# Side-chain swaps in a minibinder against ribosomal protein bS16

The target is bacterial small ribosomal subunit protein bS16.

Target sequence: MAVVIRLARGGKKKVPFYRIVAADKRFCRDGRFLEVVGTYDPMTEKAVVKKDAAEKWIKTGARVTDTVKKLFTKQGVSLATAAK

Starting binder: SLMDLERQVARIVKRIAAEMGYDPNKVSVEATDEPDAVYLVIYMRDPSGEPLWALARLRKKTLGEDPSDERLYGLLLKMMRFYDDFVKMEAAMQ

This is the structural model for those sequences.
């Protein structure tokens, strides 16, 4: 319930990338997160996800932000189907 | 055709995966054709056995028509290095 899968900005000042993280919804604003489940580079349009880690959080009720959903839906992959 | 490209990509990705220490027998590729790009989903396991979903969007302008193995190898090697860098960075942070 309190866990969300979202993008978290990382990297160097001139070479930004995003981490895909599981985070406690109550602490999203302070940048803390529970687990890194992947990374996304918007400049080169590549992403990688640890399948078991992402599915574990989804099966335990984590919500996926619209931004992450769109990233995977546009590329034909759905994280939301792990419970099925 | 898309199916021919998918098979070509799979063959090359398996070769690169083996060169990087990944199990090529755990690699599979799905390709989706779009007007301006080919989307790839690569299923693989890292050297520790953790399953990964590796995603890439290959712009058709970059890919060209009927790309040679040499050209695809170059593109796919850069892509695979991005995934391997993530795996190594995560292992170092453990």
């Amino acid at each position: 319930m309190a866990v969300v899968i979202r993008l978290a900005r990382g990297g160097k000042k001139k070479v930004p990338f995003y981490r895909i993280v599981a985070a406690d919804k109550r602490f999203c604003r302070d940048g803390r997160f529970l687990e890194v489940v992947g990374t996304y580079d918007p400049m080169t349009e590549k992403a990688v996800v640890k399948k078991d880690a992402a599915e574990k959080w989804i099966k335990t009720g984590a919500r996926v932000t619209d931004t992450v959903k769109k990233l995977f839906t546009k590329q034909g992959v759905s994280l939301a189907t792990a419970a099925k | 055709s898309l199916m021919d490209l998918e098979r070509q990509v799979a063959r090359i990705v398996k070769r690169i995966a083996a060169e990087m220490g990944y199990d090529p027998n755990k690699v599979s590729v799905e390709a989706t054709d779009e007007p301006d790009a080919v989307y790839l989903v690569i299923y693989m396991r890292d050297p520790s056995g953790e399953p990964l979903w590796a995603l890439a969007r290959l712009r058709k302008k970059t890919l060209g028509e009927d790309p040679s193995d040499e050209r695809l190898y170059g593109l796919l090697l850069k892509m695979m290095r991005f995934y391997d860098d993530f795996v190594k960075m995560e292992a170092a942070m453990q």

All structures and binding outcomes here are predictions from modelled complexes, not measurements.

## 1. M79E

Q: The binder's Met79, in helix 2, rests against target Lys46. Does binding survive M79E intact?

A: No, predicted binding weakens greatly, and the variant has no reliable placement. Glutamate could in principle pair with lysine, but this position probably needs a nonpolar side chain.

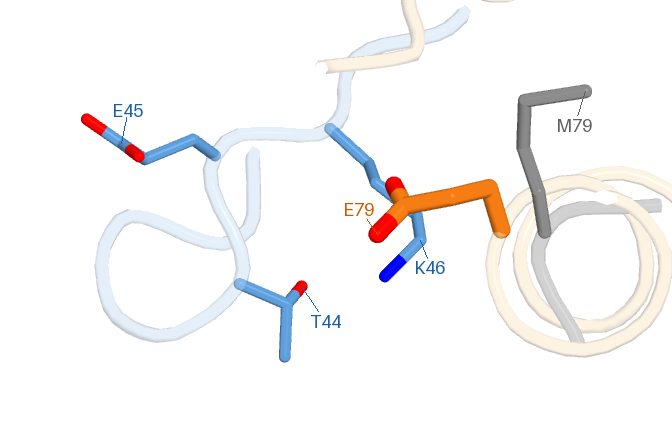
M79E laid onto the earlier pose, with the old side chain gray, the new one orange and target Thr44, Glu45 and Lys46 blue. These views use one predicted model apiece and draw its polar contacts as dashes; a bond that most other predictions lack is treated as absent in the text.

## 2. L52K

Q: Leu52, in binder strand 3, touches target Val48 and Lys50. Would L52K be worth keeping?

A: No, modelled binding declines sharply. The new contacts are uncertain, but lysine plausibly gives up hydrophobic packing while repelling Lys50.

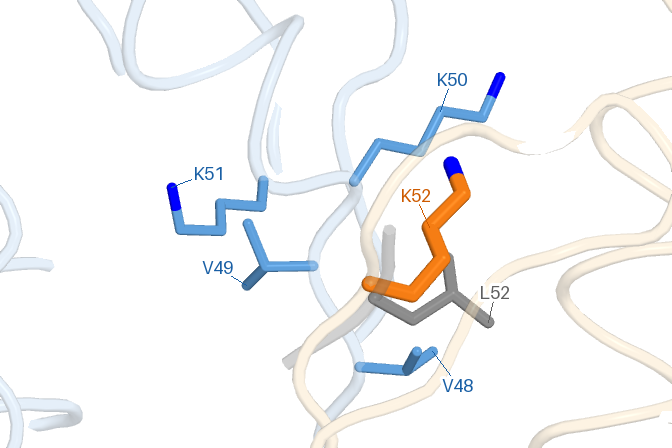
L52K laid onto the earlier pose, beside target Val48 and Lys50.

## 3. L52W, W53I and F86Y

Q: Binder Leu52 touches target Val48 and Lys50. Its neighbour Trp53 forms a backbone hydrogen bond with target Val49 and contacts Val49, Lys51, Val77 and Leu79. Phe86, in binder helix 2, covers target Gly38, Thr39, Val48 and Lys50. Do L52W, W53I and F86Y together weaken or strengthen the grip?

A: They weaken the predicted grip. With simultaneous swaps and no dependable structure, none can be singled out.

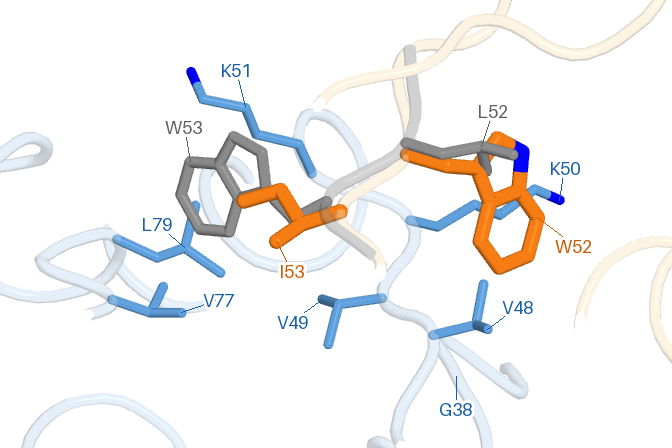
W53I and L52W near target Val48, Val49, Lys50 and Lys51.

## 4. F86N

Q: Does binding survive F86N, which removes the binder's ring from target Gly38, Thr39, Val48 and Lys50?

A: No, computed binding is far weaker, and the pose is unresolved. Small, polar asparagine probably cannot cover this patch as a flat hydrophobic ring does.

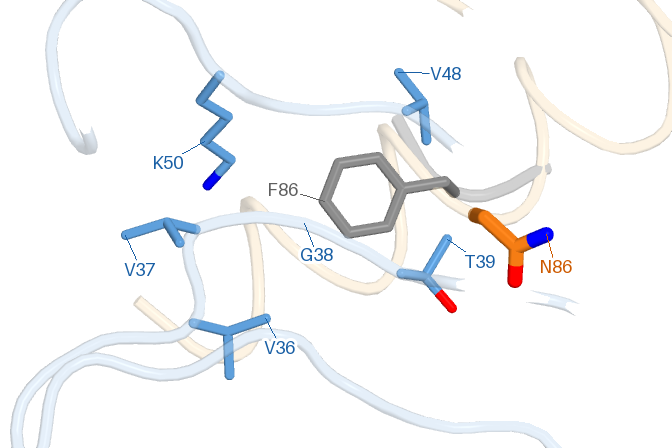
F86N laid onto the earlier pose, by target Gly38, Thr39 and Val48.

## 5. F82E and E90Y

Q: In binder helix 2, Phe82 contacts target Thr39, Asp41, Lys46 and Ala47, while Glu90 touches target Val36 and forms a salt bridge with Lys50. Would F82E with E90Y be worth adopting?

A: No, predicted binding falls steeply, leaving no trustworthy pose. The lost ring, a new acid near Asp41 or the lost salt bridge could each contribute.

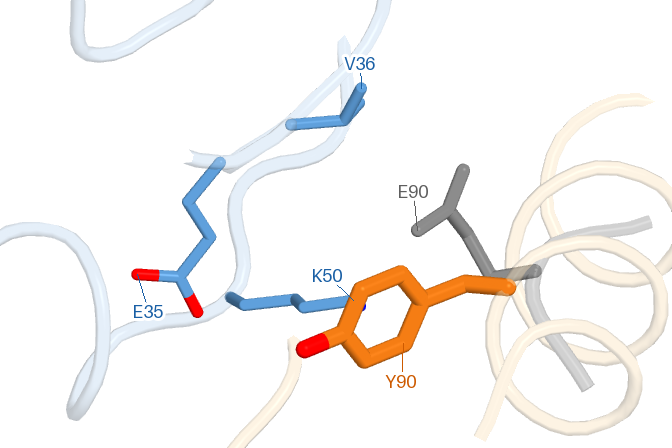
E90Y laid onto the earlier pose, near target Val36 and Lys50.

## 6. Y83W

Q: Tyr83, in binder helix 2, leans on target Val48. Does Y83W loosen or tighten the hold?

A: It loosens the modelled hold. The resulting geometry is unclear, though the larger ring may crowd this spot.

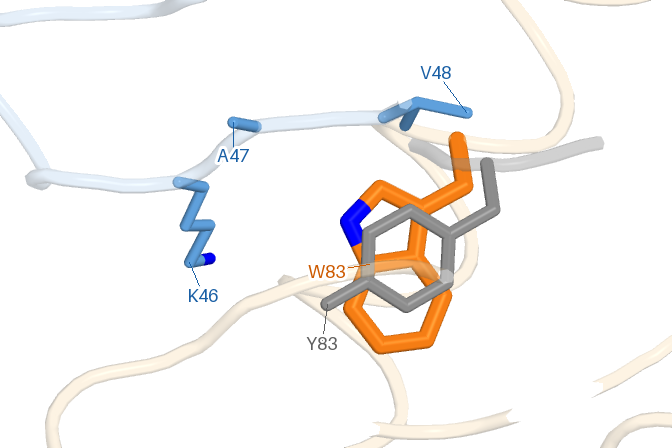
Y83W beside target Lys46, Ala47 and Val48.

## 7. F86Y

Q: Does binding survive F86Y alone, which adds a hydroxyl to the binder ring lying on target Gly38, Thr39, Val48 and Lys50?

A: No, it is predicted to weaken greatly, with no settled pose. The hydroxyl may lack room or a hydrogen-bond partner, so being aromatic appears insufficient here.

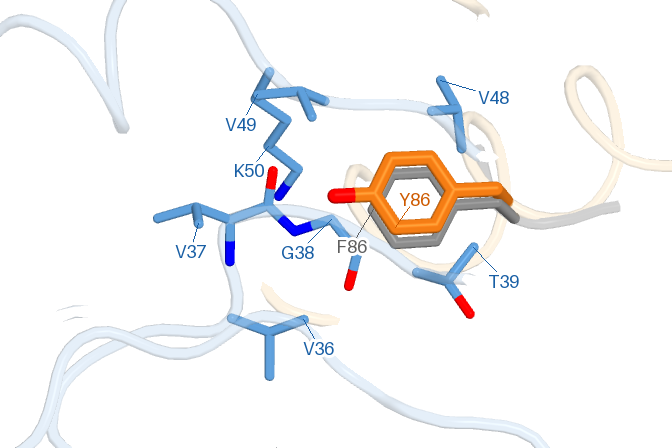
F86Y laid onto the earlier pose, by target Gly38, Val48 and Lys50.

## 8. L55K

Q: Leu55, in binder strand 3, pairs its backbone with target Ala47 and nestles against Ala47, Phe72 and Gln75. Would L55K be worth keeping?

A: No, computed binding declines severely. The variant cannot be placed with confidence, but burying a charge in this largely nonpolar site is probably costly.

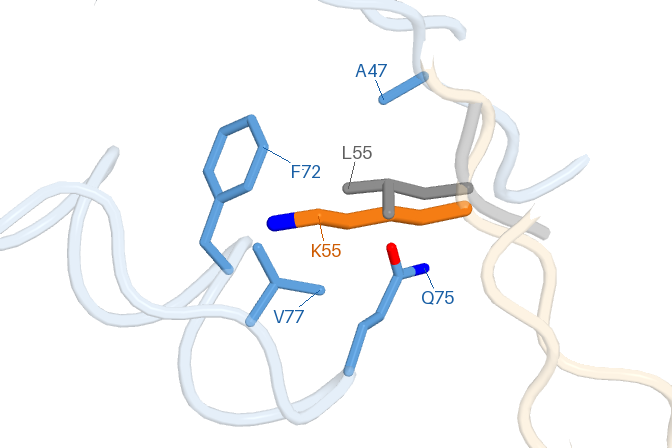
L55K laid onto the earlier pose, among target Ala47, Phe72 and Gln75.

## 9. W53K

Q: Binder Trp53 lies against target Val49, Lys51, Val77 and Leu79. Does W53K weaken or strengthen the grip?

A: It greatly weakens the predicted grip, and no clear arrangement emerges. A positive charge likely sits poorly among hydrophobic residues and next to Lys51.

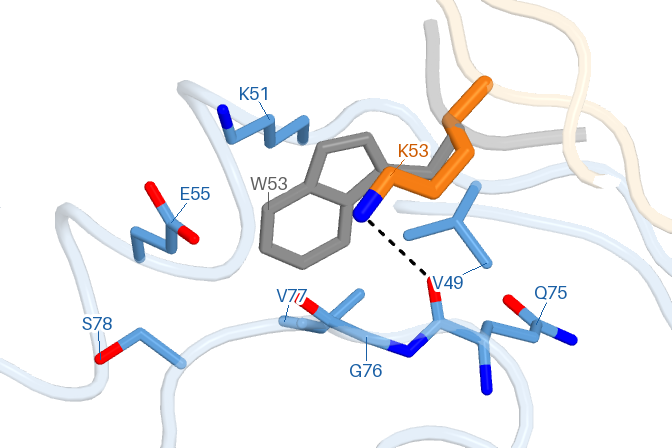
W53K near target Val49, Lys51 and Val77.

## 10. F86E

Q: Does binding survive F86E, which puts an acid where the binder's ring meets target Gly38, Thr39, Val48 and Lys50?

A: No, modelled binding is much weaker, and the contacts are undetermined. Any attraction to Lys50 apparently cannot replace nonpolar packing, in keeping with the asparagine and tyrosine results.

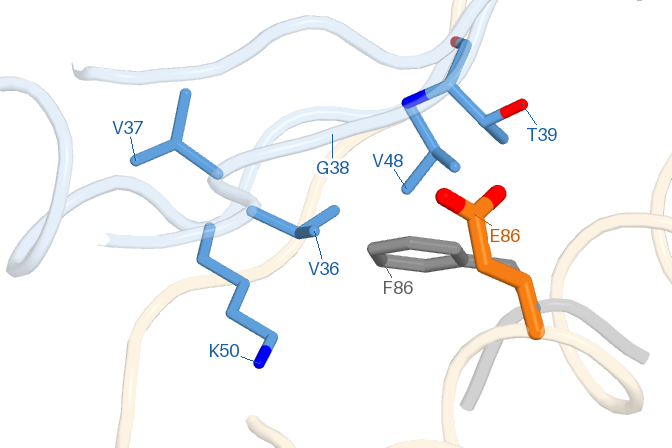
F86E laid onto the earlier pose, by target Thr39, Val48 and Lys50.

## 11. M79V

Q: Binder Met79 touches target Lys46. If M79V were adopted, would it be worth keeping?

A: Yes, predicted binding improves, and this variant becomes the current lead. Valine keeps the Lys46 contact, and binder Phe82 now reaches target Val48, so a compact nonpolar residue may seat the helix better.

There are trade-offs. Binder Val41 loses target Val77, binder Trp53 stops packing against target Val49 and Leu79, and binder Glu50 approaches the like-charged target Asp52.

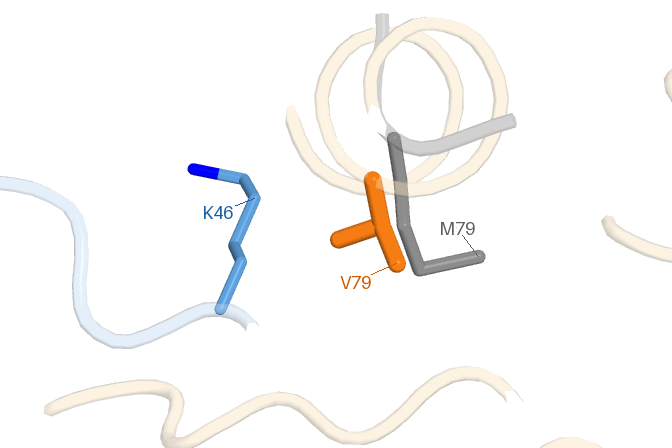
M79V beside target Lys46.

## 12. Y39E

Q: Tyr39, in strand 2 of the current lead, rests on target Lys74 and Gln75. Does Y39E loosen or tighten the hold?

A: It loosens the computed hold considerably, leaving the pose in doubt. This particular lead may depend on the ring's packing against the target helix.

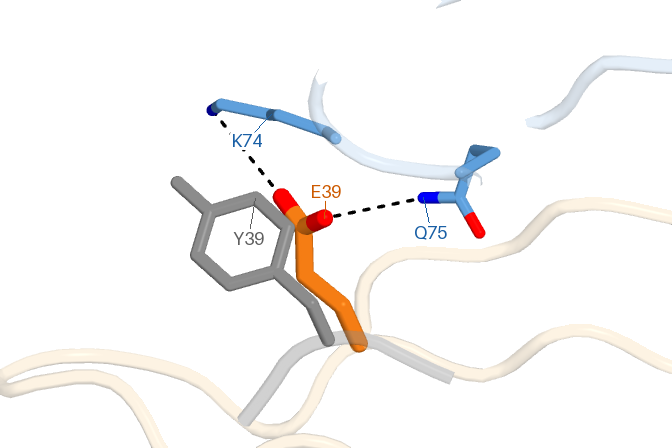
Y39E near target Lys74 and Gln75.

## 13. Y39T

Q: Does binding survive Y39T, which shortens the same binder side chain lying on target Lys74 and Gln75?

A: No, predicted binding weakens. Threonine keeps Gln75 but misses Lys74, and binder Pro51 stops packing against target Lys51. The reduced contact probably explains the decline.

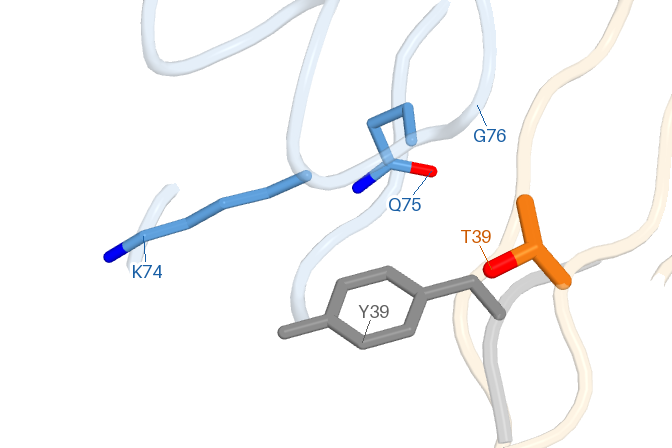
Y39T near target Lys74, Gln75 and Gly76.

## 14. W53V and Y83V

Q: In the current lead, Trp53 bonds to the backbone of target Val49 and touches Lys51, while binder Tyr83 meets target Val48. Would W53V with Y83V be worth adopting?

A: Yes, modelled binding improves, and both swaps join M79V in the current lead. The valines preserve those contacts, although binder Leu52 loses target Val48. Large rings seem unnecessary here, and valine generally suits strands such as the one holding position 53, but neither swap can take sole credit.

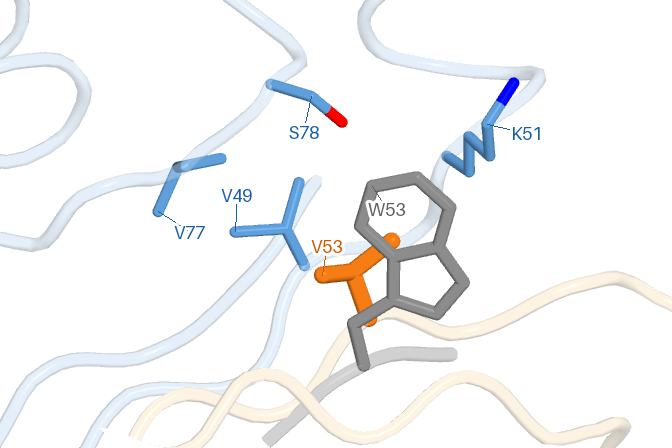
W53V near target Val49 and Lys51.

## 15. F82Q

Q: Binder Phe82 now contacts target Thr39, Tyr40, Asp41, Lys46, Ala47 and Val48. Does F82Q weaken or strengthen the grip?

A: It weakens the predicted grip drastically, with no credible placement. Flexible, polar glutamine probably cannot replace a ring that spans neighbouring target strands.

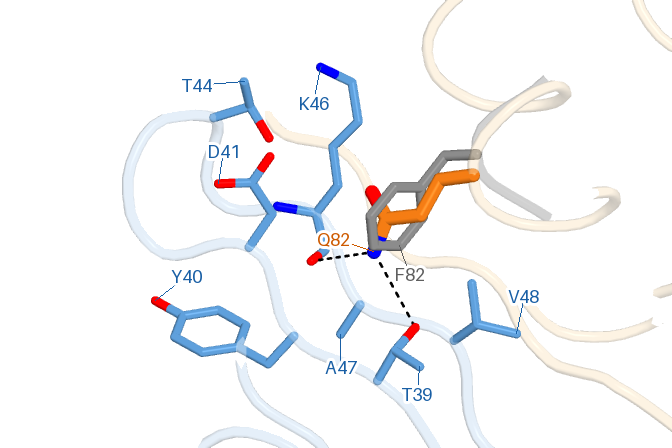
F82Q among target Thr39, Tyr40, Asp41 and Lys46.

## 16. Y39N

Q: In the current lead, Tyr39 only grazes target Lys74. Does binding survive Y39N intact?

A: Yes, computed binding is about the same, and the lead stays unchanged. Asparagine touches target Gln75 instead. The ring apparently contributes little in this background.

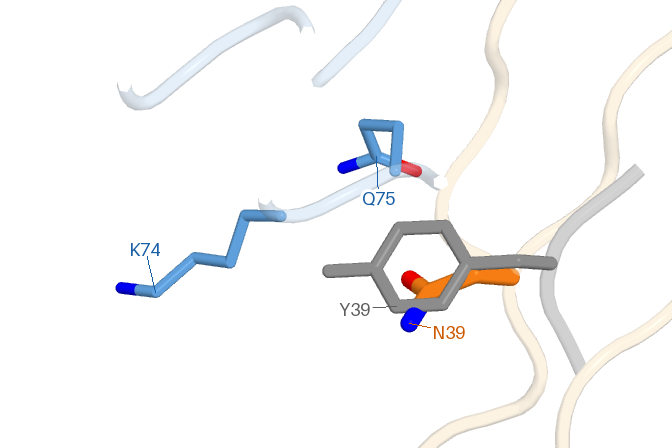
Y39N beside target Lys74 and Gln75.

## 17. Y39E

Q: With binder Tyr39 just brushing target Lys74, would Y39E be worth keeping in the current lead?

A: Yes, predicted binding improves, and the swap is carried forward. Glu39 lies against Lys74 and forms a salt bridge with it, though binder Arg57 also comes near that positive charge.

The same swap fares far worse in variant 12, before W53V and Y83V. Those changes may shift the fit so that a charge pair becomes more useful than the ring.

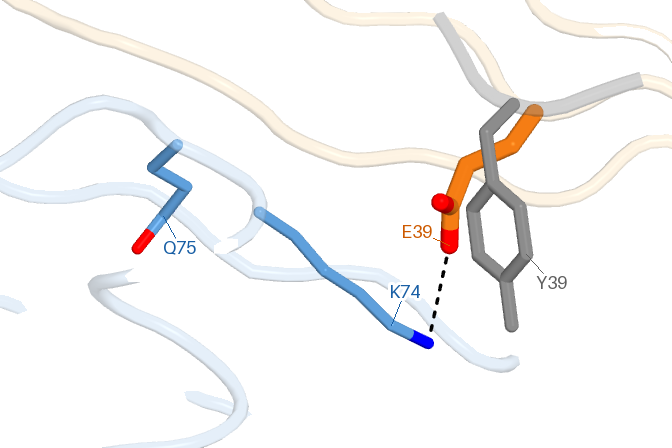
Y39E beside target Lys74 and Gln75.

## 18. Y43H, A56S and E90V

Q: Binder Tyr43, in strand 2, skims target Gln75, and binder Ala56, in strand 3, skims target Glu45. Binder Glu90 forms a salt bridge with target Lys50. Do Y43H, A56S and E90V together loosen or tighten the hold?

A: They tighten the modelled hold, giving a new lead. The new side chains touch the target only lightly: His43 at Gln75, Ser56 at Glu45 and Lys46, and Val90 at Val36 and Lys50.

Elsewhere, binder Leu55, Phe86 and Met93 gain packing against target Ala47, Val37 and Val36, respectively. This may outweigh the lost salt bridge, but each swap's share is unknown.

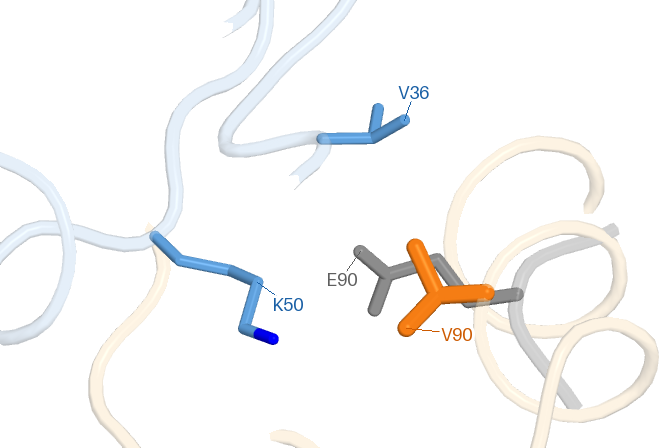
E90V near target Val36 and Lys50.

## What this target wants from a binder

Variant 18 is the best overall, with predicted binding far better than the start. It carries Y39E, Y43H, W53V, A56S, M79V, Y83V and E90V.

Final binder: SLMDLERQVARIVKRIAAEMGYDPNKVSVEATDEPDAVELVIHMRDPSGEPLVALSRLRKKTLGEDPSDERLYGLLLKVMRFVDDFVKMVAAMQ

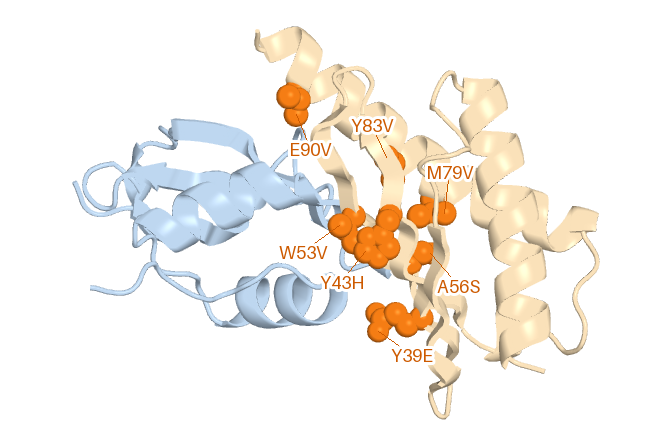
The final complex, with the target pale blue, the binder pale orange and side chains that differ from the start as orange spheres.

The predictions favor a binder strand whose Pro51, Val53, Leu55 and Arg57 make backbone hydrogen bonds with target Lys51, Val49, Ala47 and Glu45. Binder positions 52, 53 and 55 suit hydrophobic side chains, and lysine is disfavored at each. Binder Arg57 and Arg59 form salt bridges with target Glu45, though no variant tests them.

On binder helix 2, the predictions favor phenylalanine at 82 and 86, covering the target strands around Thr39 and Val48, with compact valines at 79 and 83. They argue against more polar replacements for either ring, even tyrosine at 86, and against glutamate at 79 or tryptophan at 83.

At binder position 39, glutamate facing target Lys74 is favored only in the background carrying Val53 and Val83, so a charge pair is best judged together with the packing around it.